Side-chain changes in a nanobody designed against a DUF1816 domain-containing protein

The target is a DUF1816 domain-containing protein from Oscillatoriophycideae.

Target sequence: MAQKPWWVRIQTLDPLCTYYFGPFDTKIEALMAQFGYIEDLEAENAQGIQVVIDQFSPKELTICEDVDSVVTS

Starting nanobody, numbered sequentially along the chain: QVQLQESGGGLVQAGGSLRLSCAASGRTSGISPVGWFRQAPGTEREFVAAILWRSGRTYYADSVKGRFTISIDKAKNTVYLQMNSLKPEDTAVYYCAAFVRLPSGRFALYWGQGTQVTVSS

A model of the two together, with the target as the first chain:
């Protein structure tokens, strides 16, 4: 029986992005991994960071909205 | 190939304090973060606190914020958990865990053997 892998999903409000980091074999491995990803995003001045750890099946690992073409028109 | 040795557990009355230590040895390059988990009988192992080795950034479970403090002595390769205002609900075996980036680029999670903390009412 295949085990579903665990992922760290991080959503930000500025830039408006969703990131998936993984796969991890266990929930605890994903939990421990999240802190480095959060630190990296904070160092890049990301805003509104929210983290969810779950057994996702992401099709794309990074999904960002292009707010520049909407906001600056 | 990291060995973790916890110490400092014991029996304490509610409202009291304990300081847990986690000494890391062996191949310690690439460790980050180091953290504490706990497990009471019949429950899953629960996150308590973590510290990033280089930056010193700390993270806490909501149930322990303001009462527990994680810290690191890099010279001794030792991570501490200062537990204040202890409650009977904090009774558990406390495990140290180290998250390590391996040369292969994969990650490994290493555990200590655990130290018992018992908080009496």
């Amino acid at each position: 029986m295949a085990q579903k892998p665990w992922w760290v999903r991080i959503q930000t409000l500025d830039p408006l992005c969703t990131y998936y980091f993984g796969p991890f074999d266990t929930k605890i491995e994903a939990l421990m991994a999240q802190f480095g990803y959060i630190e990296d995003l904070e160092a890049e001045n990301a805003q509104g960071i929210q983290v969810v750890i779950d057994q996702f099946s992401p099709k794309e690992l990074t999904i960002c909205e292009d707010v520049d073409s909407v906001v600056t028109s | 190939q990291v060995q973790l040795q916890e110490s400092g557990g014991g029996l304490v009355q509610a409202g009291g304090s304990l300081r847990l230590s986690c000494a890391a040895s062996g191949r310690t390059s690439g460790i980050s973060p180091v953290g504490w988990f706990r497990q009471a009988p019949g429950t899953e192992r629960e996150f308590v606190a973590a510290i990033l080795w280089r930056s010193g950034r700390t993270y806490y479970a909501d149930s322990v914020k303001g009462r527990f403090t994680i810290s690191i002595d890099k010279a001794k390769n030792t991570v501490y958990l200062q537990m204040n205002s202890l409650k009977p609900e904090d009774t558990a075996v406390y495990y140290c865990a180290a998250f390590v980036r391996l040369p292969s680029g994969r990650f490994a999670l290493y555990w200590g053997q655990g130290t018992q903390v018992t908080v009496s009412s």

All structures and changes in binding described here are computed predictions, not laboratory measurements.

Trial 1 puts glycine in place of Arg57 and valine in place of Tyr59 in the binder's CDR2, with glutamine in place of Phe107 in CDR3. Together these swaps strongly disfavor predicted binding. In the starting design, Arg57 forms a salt bridge with the target's Glu42 and Tyr59 rests against its Phe35, while Phe107 has no steady contact. The variant cannot be placed reliably on the target, perhaps because it gives up both a charge pair and an aromatic surface.

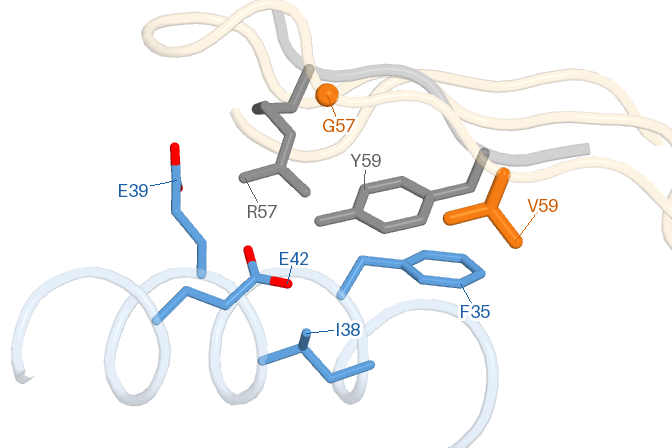
Valine for Tyr59 and glycine for Arg57 beside target Phe35, Ile38, Glu39 and Glu42, with old side chains gray, new ones orange and target residues blue. Dashes in these pictures mark polar contacts in a single prediction; the text goes by what most predictions agree on, which may be fewer bonds.

With leucine in place of Val34 in CDR1, arginine in place of Ala50 in CDR2 and methionine in place of Leu109 in CDR3, the predicted bond with the target is far weaker. Val34 only grazes the target's Met32, Ala50 lies against its Phe35, and Leu109 covers its Ile28, Glu29 and Met32. No trustworthy complex emerges. A long, charged arginine may fit poorly where a methyl group meets a ring.

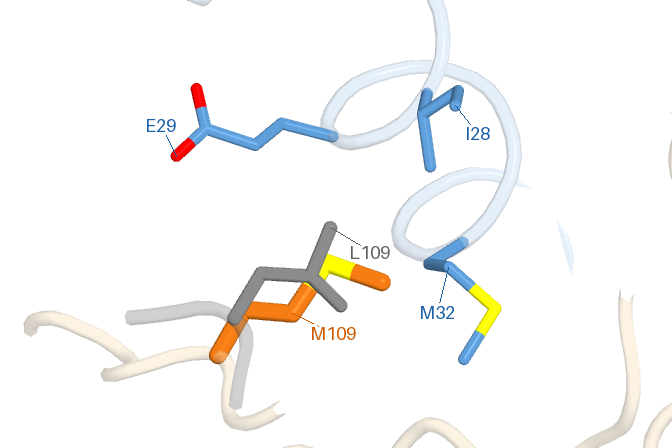
Methionine for Leu109, superimposed on the earlier pose, with target Ile28, Glu29 and Met32.

Trial 3 tests phenylalanine in place of Leu52 in CDR2, with valine in place of Phe99 and tryptophan in place of Arg106 in CDR3, and predicted binding worsens sharply. Leu52 sits against the target's Phe35 and Glu39, and Phe99 against its Glu29, Met32 and Ala33; Arg106 has no regular partner. Reshaping both hydrophobic contacts may spoil the fit, although the pose is too uncertain to show how.

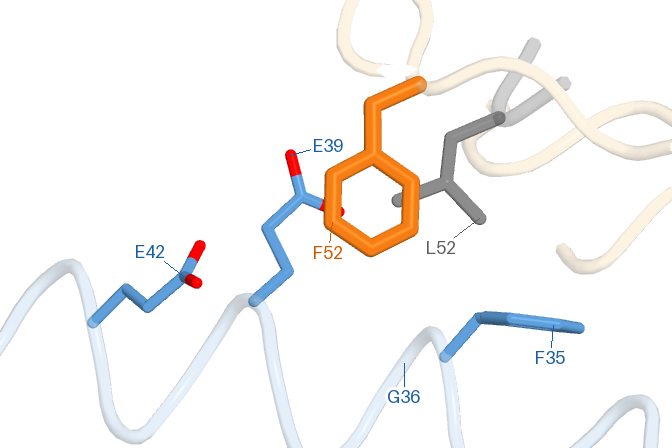
Phenylalanine for Leu52, with target Phe35, Gly36, Glu39 and Glu42.

Isoleucine in place of Leu52, valine in place of Ser55 and arginine in place of Tyr59, all in CDR2, disfavor modelled binding in trial 4. Ile52 keeps contact with the target's Glu39 but loses its Phe35, and Val55 cannot make the serine's hydrogen bond to Glu39. Arg59 still lies on Phe35 and pairs with the target's Glu42, while the binder's Arg57 gains a salt bridge to Glu39. The added charge pairs apparently fail to make up for the losses.

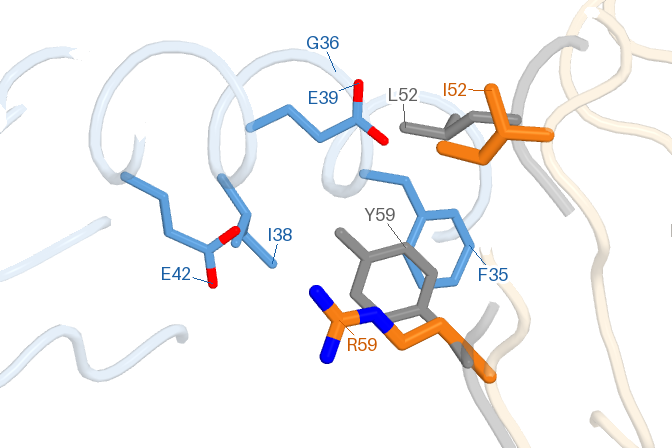
Arginine for Tyr59 and isoleucine for Leu52, with target Phe35, Gly36, Ile38, Glu39 and Glu42.

The trial 5 variant has leucine in place of Val34, phenylalanine in place of Leu52 and isoleucine in place of Leu109, and its predicted bond is much weaker than the working design's. All three positions stay hydrophobic, yet no dependable pose is found. Side-chain shape, as well as hydrophobicity, may therefore matter around the target's Met32 and Phe35.

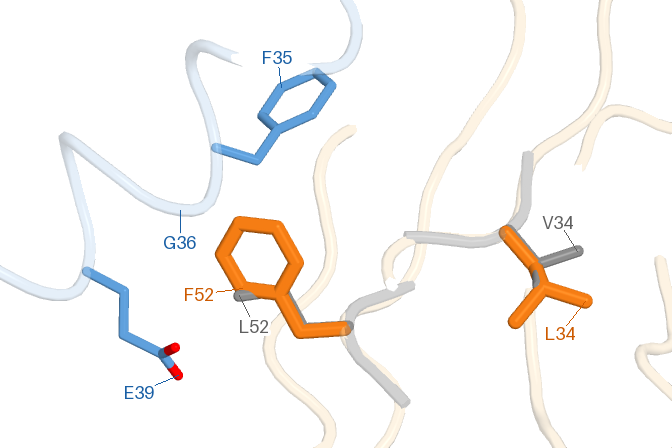
Phenylalanine for Leu52 and leucine for Val34, superimposed on the earlier pose, with target Phe35, Gly36 and Glu39.

Trial 6 brings valine in place of Gly35 in CDR1, asparagine in place of Arg57 and isoleucine in place of Ala97 in CDR3, and computed binding falls steeply. Val35 and Ile97 press on the target's Met32, which their predecessors only brush. Meanwhile the binder's Phe99 loses the target's Glu29 and its Leu109 loses Ile28, suggesting that the added bulk displaces neighbors. Asn57 trades the salt bridge with the target's Glu42 for a hydrogen bond to Glu39.

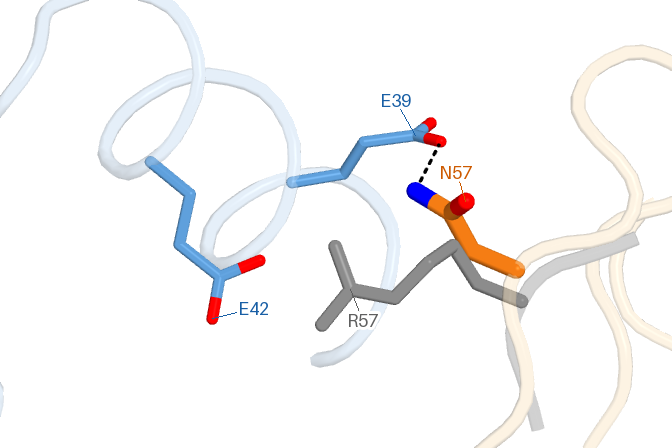
Asparagine for Arg57, with target Glu39 and Glu42.

Leucine in place of Tyr59 and proline in place of Ala97 heavily disfavor predicted binding in trial 7. Leucine removes a ring that lies on the target's Phe35, and proline restricts the backbone near its Met32. Either could be responsible, as the variant has no reliable pose. The starting sequence remains the working design.

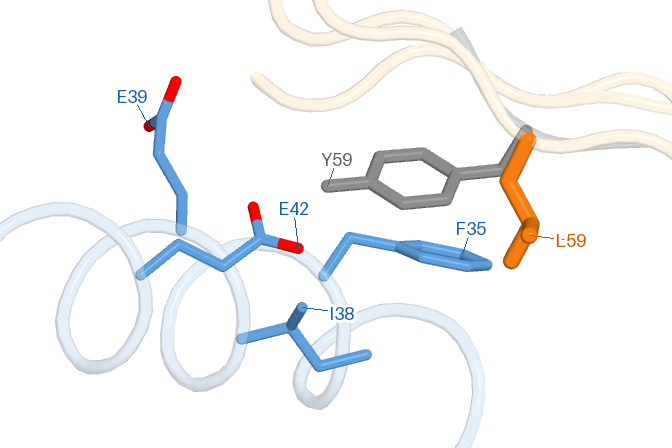
Leucine for Tyr59, superimposed on the earlier pose, with target Phe35, Ile38, Glu39 and Glu42.

With aspartate in place of Ser29 in CDR1, tryptophan in place of Tyr59 and histidine in place of Phe107, the predicted bond in trial 8 is stronger. Trp59 keeps the contact with the target's Phe35 and extends to its Ile38, plausibly because the larger ring covers more of the helix. His107 just reaches the target's Phe24, while position 29 has no steady contact before or after. The contributions cannot be separated, and all three swaps enter the working design.

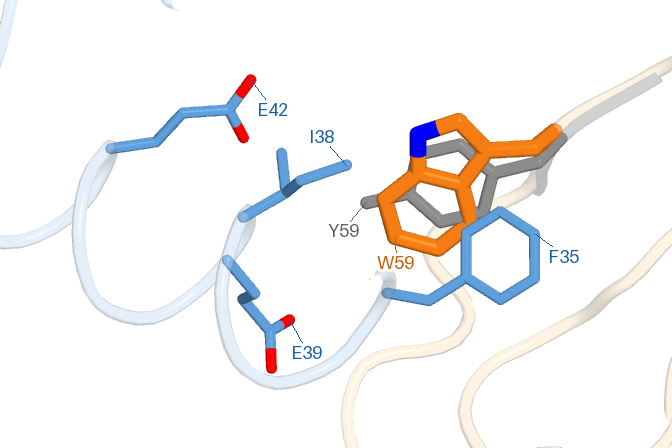
Tryptophan for Tyr59, with target Phe35, Ile38, Glu39 and Glu42.

Trial 9 tests asparagine in place of Pro33 in CDR1 and glutamate in place of Ser55, and predicted binding improves. Where proline simply leans on the target's Met32, Asn33 hydrogen-bonds to that residue's backbone. Glu55 loses the serine's hydrogen bond and rests against the target's Glu39, an awkward meeting of like charges, but the binder's Arg57 now forms a salt bridge to Glu39 too. The new polar bonds may outweigh the repulsion. Both swaps are carried forward.

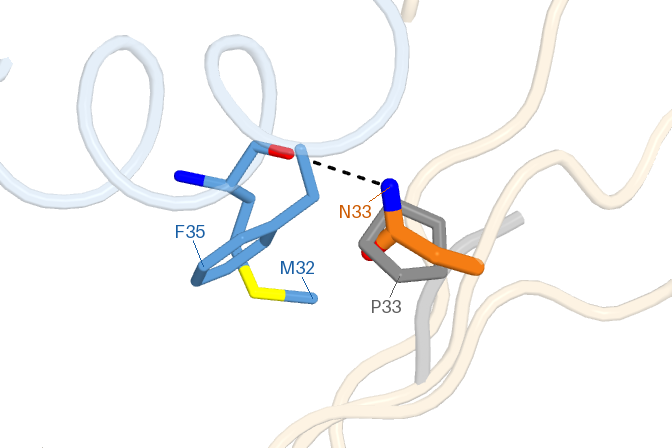
Asparagine for Pro33, with target Met32 and Phe35.

Proline in place of Leu52, serine in place of Ala97 and tyrosine in place of Phe99 greatly disfavor modelled binding in trial 10. Pro52 leaves the target's Phe35 and scarcely reaches its Glu39, and the binder's Arg57 loses its bridge to Glu39, although Asn33 gains contact with Phe35. Ser97 and Tyr99 meet the target's Met32 much as before, and Tyr99 keeps its Ala33, so the visible damage lies mainly in CDR2.

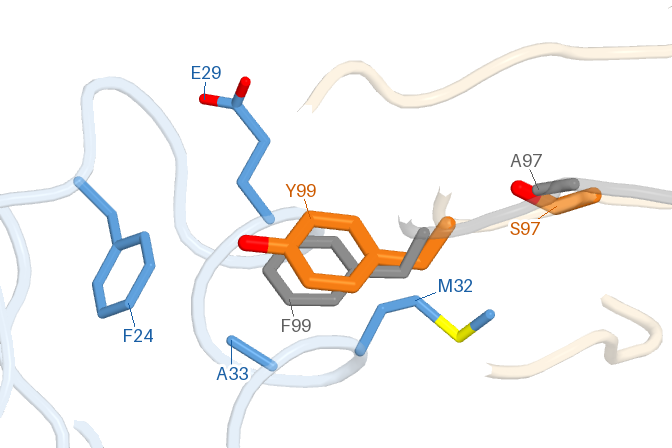
Tyrosine for Phe99 and serine for Ala97, with target Phe24, Glu29, Met32 and Ala33.

In trial 11, with valine in place of Gly35, asparagine in place of Leu52 and lysine in place of Phe99, the predicted bond is far weaker. No convincing complex is obtained. Polar and charged groups replace hydrophobic ones that cover the target's Phe35, Met32 and Ala33, which probably suits those surfaces poorly, and valine may also crowd Met32.

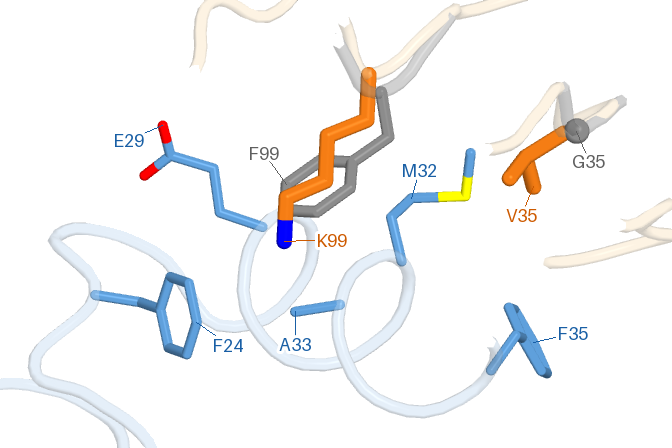
Lysine for Phe99 and valine for Gly35, superimposed on the earlier pose, with target Phe24, Glu29, Met32, Ala33 and Phe35.

Trial 12 introduces aspartate in place of Ser32 in CDR1, with leucine in place of Phe99 and leucine in place of Ala108 in CDR3, and computed binding improves. Leu99 preserves the contacts with the target's Met32 and Ala33, while the binder's Ala97 settles against Met32 and its His107 against the target's Phe24. The smaller leucine may let these neighbors approach more closely, though no variant isolates it. Asp32 newly skims the target's Gly36, and position 108 still has no steady partner. All three swaps join the working design.

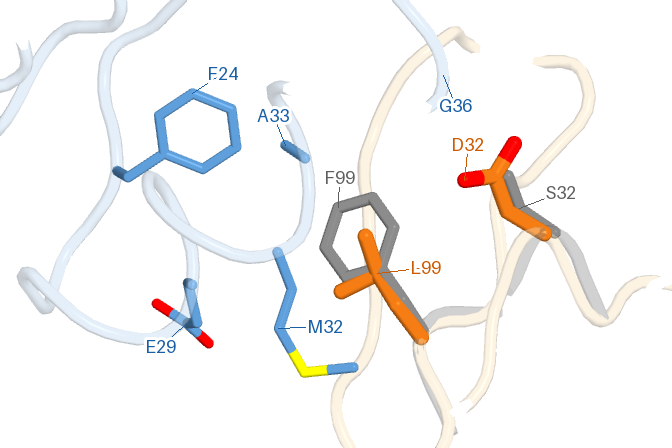
Leucine for Phe99 and aspartate for Ser32, with target Phe24, Glu29, Met32, Ala33 and Gly36.

Methionine in place of Leu52, isoleucine in place of Trp59 and serine in place of His107 disfavor predicted binding in trial 13. Met52 keeps the leucine's contacts, but Ile59 holds the target's Phe35 without reaching Ile38. Ser107 hardly meets the target's Phe24 and Tyr37, on which the histidine ring now rests. The binder's Arg57 also loses the target's Glu39, and its Ala97 eases off Met32. Reduced coverage by the smaller side chains is a likely cause.

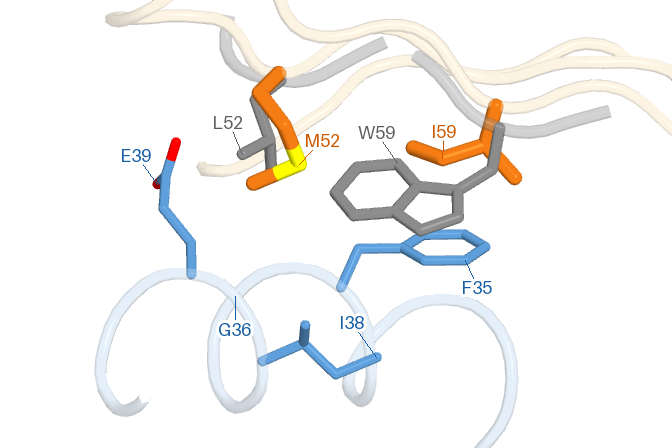
Methionine for Leu52 and isoleucine for Trp59, with target Phe35, Gly36, Ile38 and Glu39.

With alanine in place of Asn33, serine in place of Glu55 and tyrosine in place of Trp59, the modelled bond in trial 14 is weaker than the working design's. Alanine cannot hydrogen-bond to the backbone of the target's Met32, Tyr59 falls short of its Ile38, and the binder's Ala97 loosens from Met32. Ser55 removes the like-charge pairing and restores its hydrogen bond to the target's Glu39, while the binder's Leu52 and Leu109 reach Gly36 and Ile28 respectively. These gains appear insufficient.

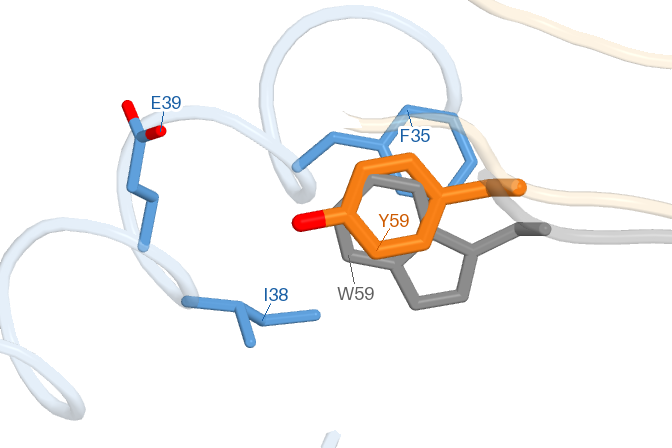
Tyrosine for Trp59, with target Phe35, Ile38 and Glu39.

Trial 15 tests histidine in place of Leu52, valine in place of Ala97 and lysine in place of Arg101 in CDR3, and predicted binding worsens greatly. His52 loses the target's Phe35 and, along with the binder's Glu55, draws back from Glu39. Lys101 retains the positive charge but not the arginine's salt bridge to the target's Asp40, perhaps for lack of reach. Val97 stays on the target's Met32 and Leu109 gains its Ile28, so the losses lie around positions 52 and 101.

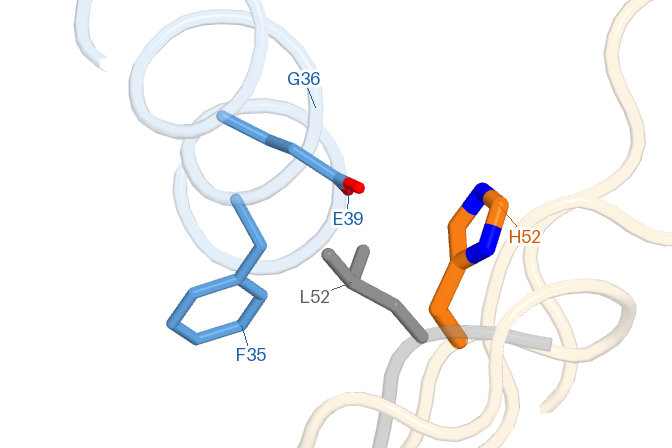
Histidine for Leu52, with target Phe35, Gly36 and Glu39.

Histidine in place of Gly35 and tyrosine in place of Trp59 strongly disfavor computed binding in trial 16. His35 presses against the target's Met32 and Phe35, while the binder's framework Phe47 loses the target's Leu31, and Tyr59 again misses Ile38. The salt bridge to the target's Glu39 passes from Arg57 to Arg54. Since Tyr59 accompanies a milder decline in trial 14, crowding by histidine is a reasonable suspect.

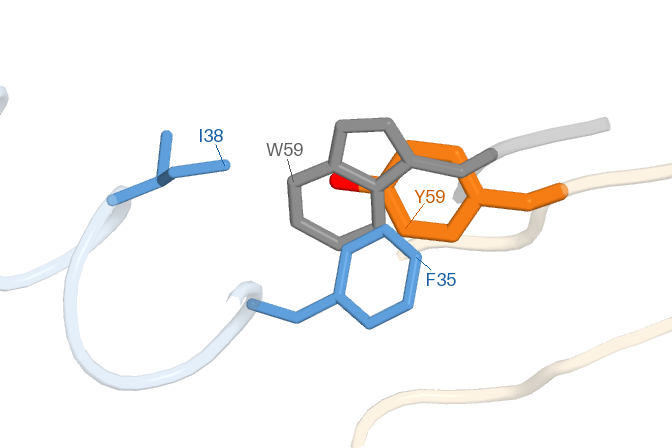
Tyrosine for Trp59, with target Phe35 and Ile38.

The trial 17 variant carries leucine in place of Asn33, tyrosine in place of Leu52 and phenylalanine in place of Leu99, and its predicted bond is much weaker. Leu33 exchanges the backbone hydrogen bond for contact with the target's Met32 and Phe35. Tyr52 stays on Phe35 and hydrogen-bonds to the backbone there and at Gly36, but leaves Glu39. Phe99 keeps the leucine's partners, yet the binder's Ala97 and His107 loosen from the target's Met32 and Phe24, consistent with a ring at 99 holding them away.

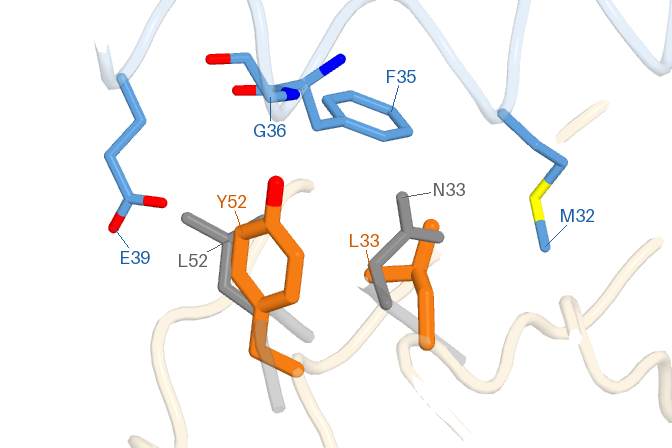
Tyrosine for Leu52 and leucine for Asn33, with target Met32, Phe35, Gly36 and Glu39.

Trial 18 puts tyrosine in place of Ala50, asparagine in place of Leu52 and tryptophan in place of Ala97, and predicted binding drops sharply. The variant finds no credible pose. Both alanines already lie against the target, at its Phe35 and Met32 respectively, so large rings probably have no room, and asparagine removes hydrophobic cover from Phe35.

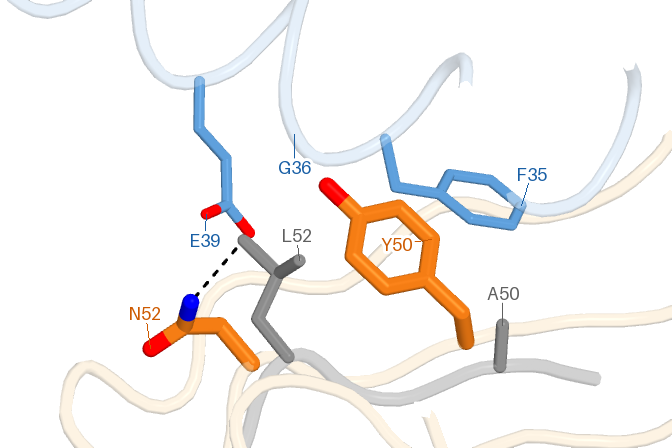
Asparagine for Leu52 and tyrosine for Ala50, with target Phe35, Gly36 and Glu39.

The best design overall is that of trial 12, which carries the swaps from trials 8, 9 and 12. Its interface is modelled with confidence, and it is predicted to bind far better than the starting nanobody.

Final sequence: QVQLQESGGGLVQAGGSLRLSCAASGRTDGIDNVGWFRQAPGTEREFVAAILWREGRTWYADSVKGRFTISIDKAKNTVYLQMNSLKPEDTAVYYCAALVRLPSGRHLLYWGQGTQVTVSS

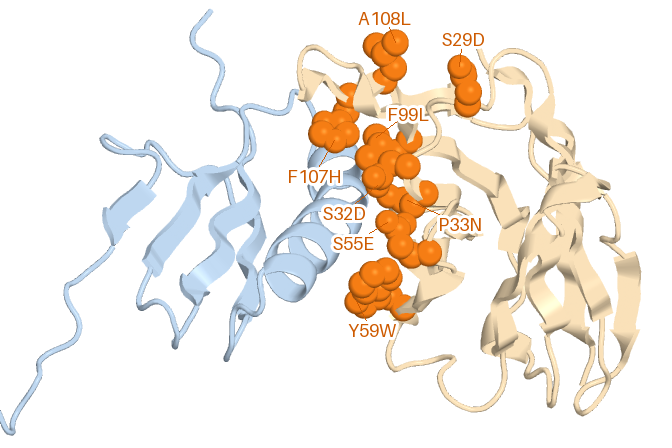
The whole final complex, with the target pale blue, the binder pale orange and side chains that differ from the start as orange spheres.

The predictions favor a binder that closely covers the target's helical surface around Met32 and Phe35. Because swaps are always combined, preferences at single positions remain inferences. The binder's framework Phe37, Phe47 and Trp111, unchanged throughout, together cover the target's Ile28, Leu31, Met32 and Phe35. Around Met32, the favored binder residues are leucines at 99 and 109 and an asparagine at 33 that bonds to the backbone. Around Phe35, they are leucine at 52 and a broad tryptophan at 59 that also reaches Ile38. Histidine at 107 supplies a ring for the target's Phe24 and Tyr37, while arginine at 57 pairs with its Glu39 and Glu42, and arginine at 101 with its Asp40. Glutamate at 55 is tolerated beside Glu39, but is not shown to help by itself.

The predictions argue against enlarging the binder's Gly35, Ala50 or Ala97, replacing Leu52, putting polar or charged groups at 99, or giving up either salt-bridging arginine, since every variant that does so fares worse. An added contact seems to be worth little on this target if it displaces those around it.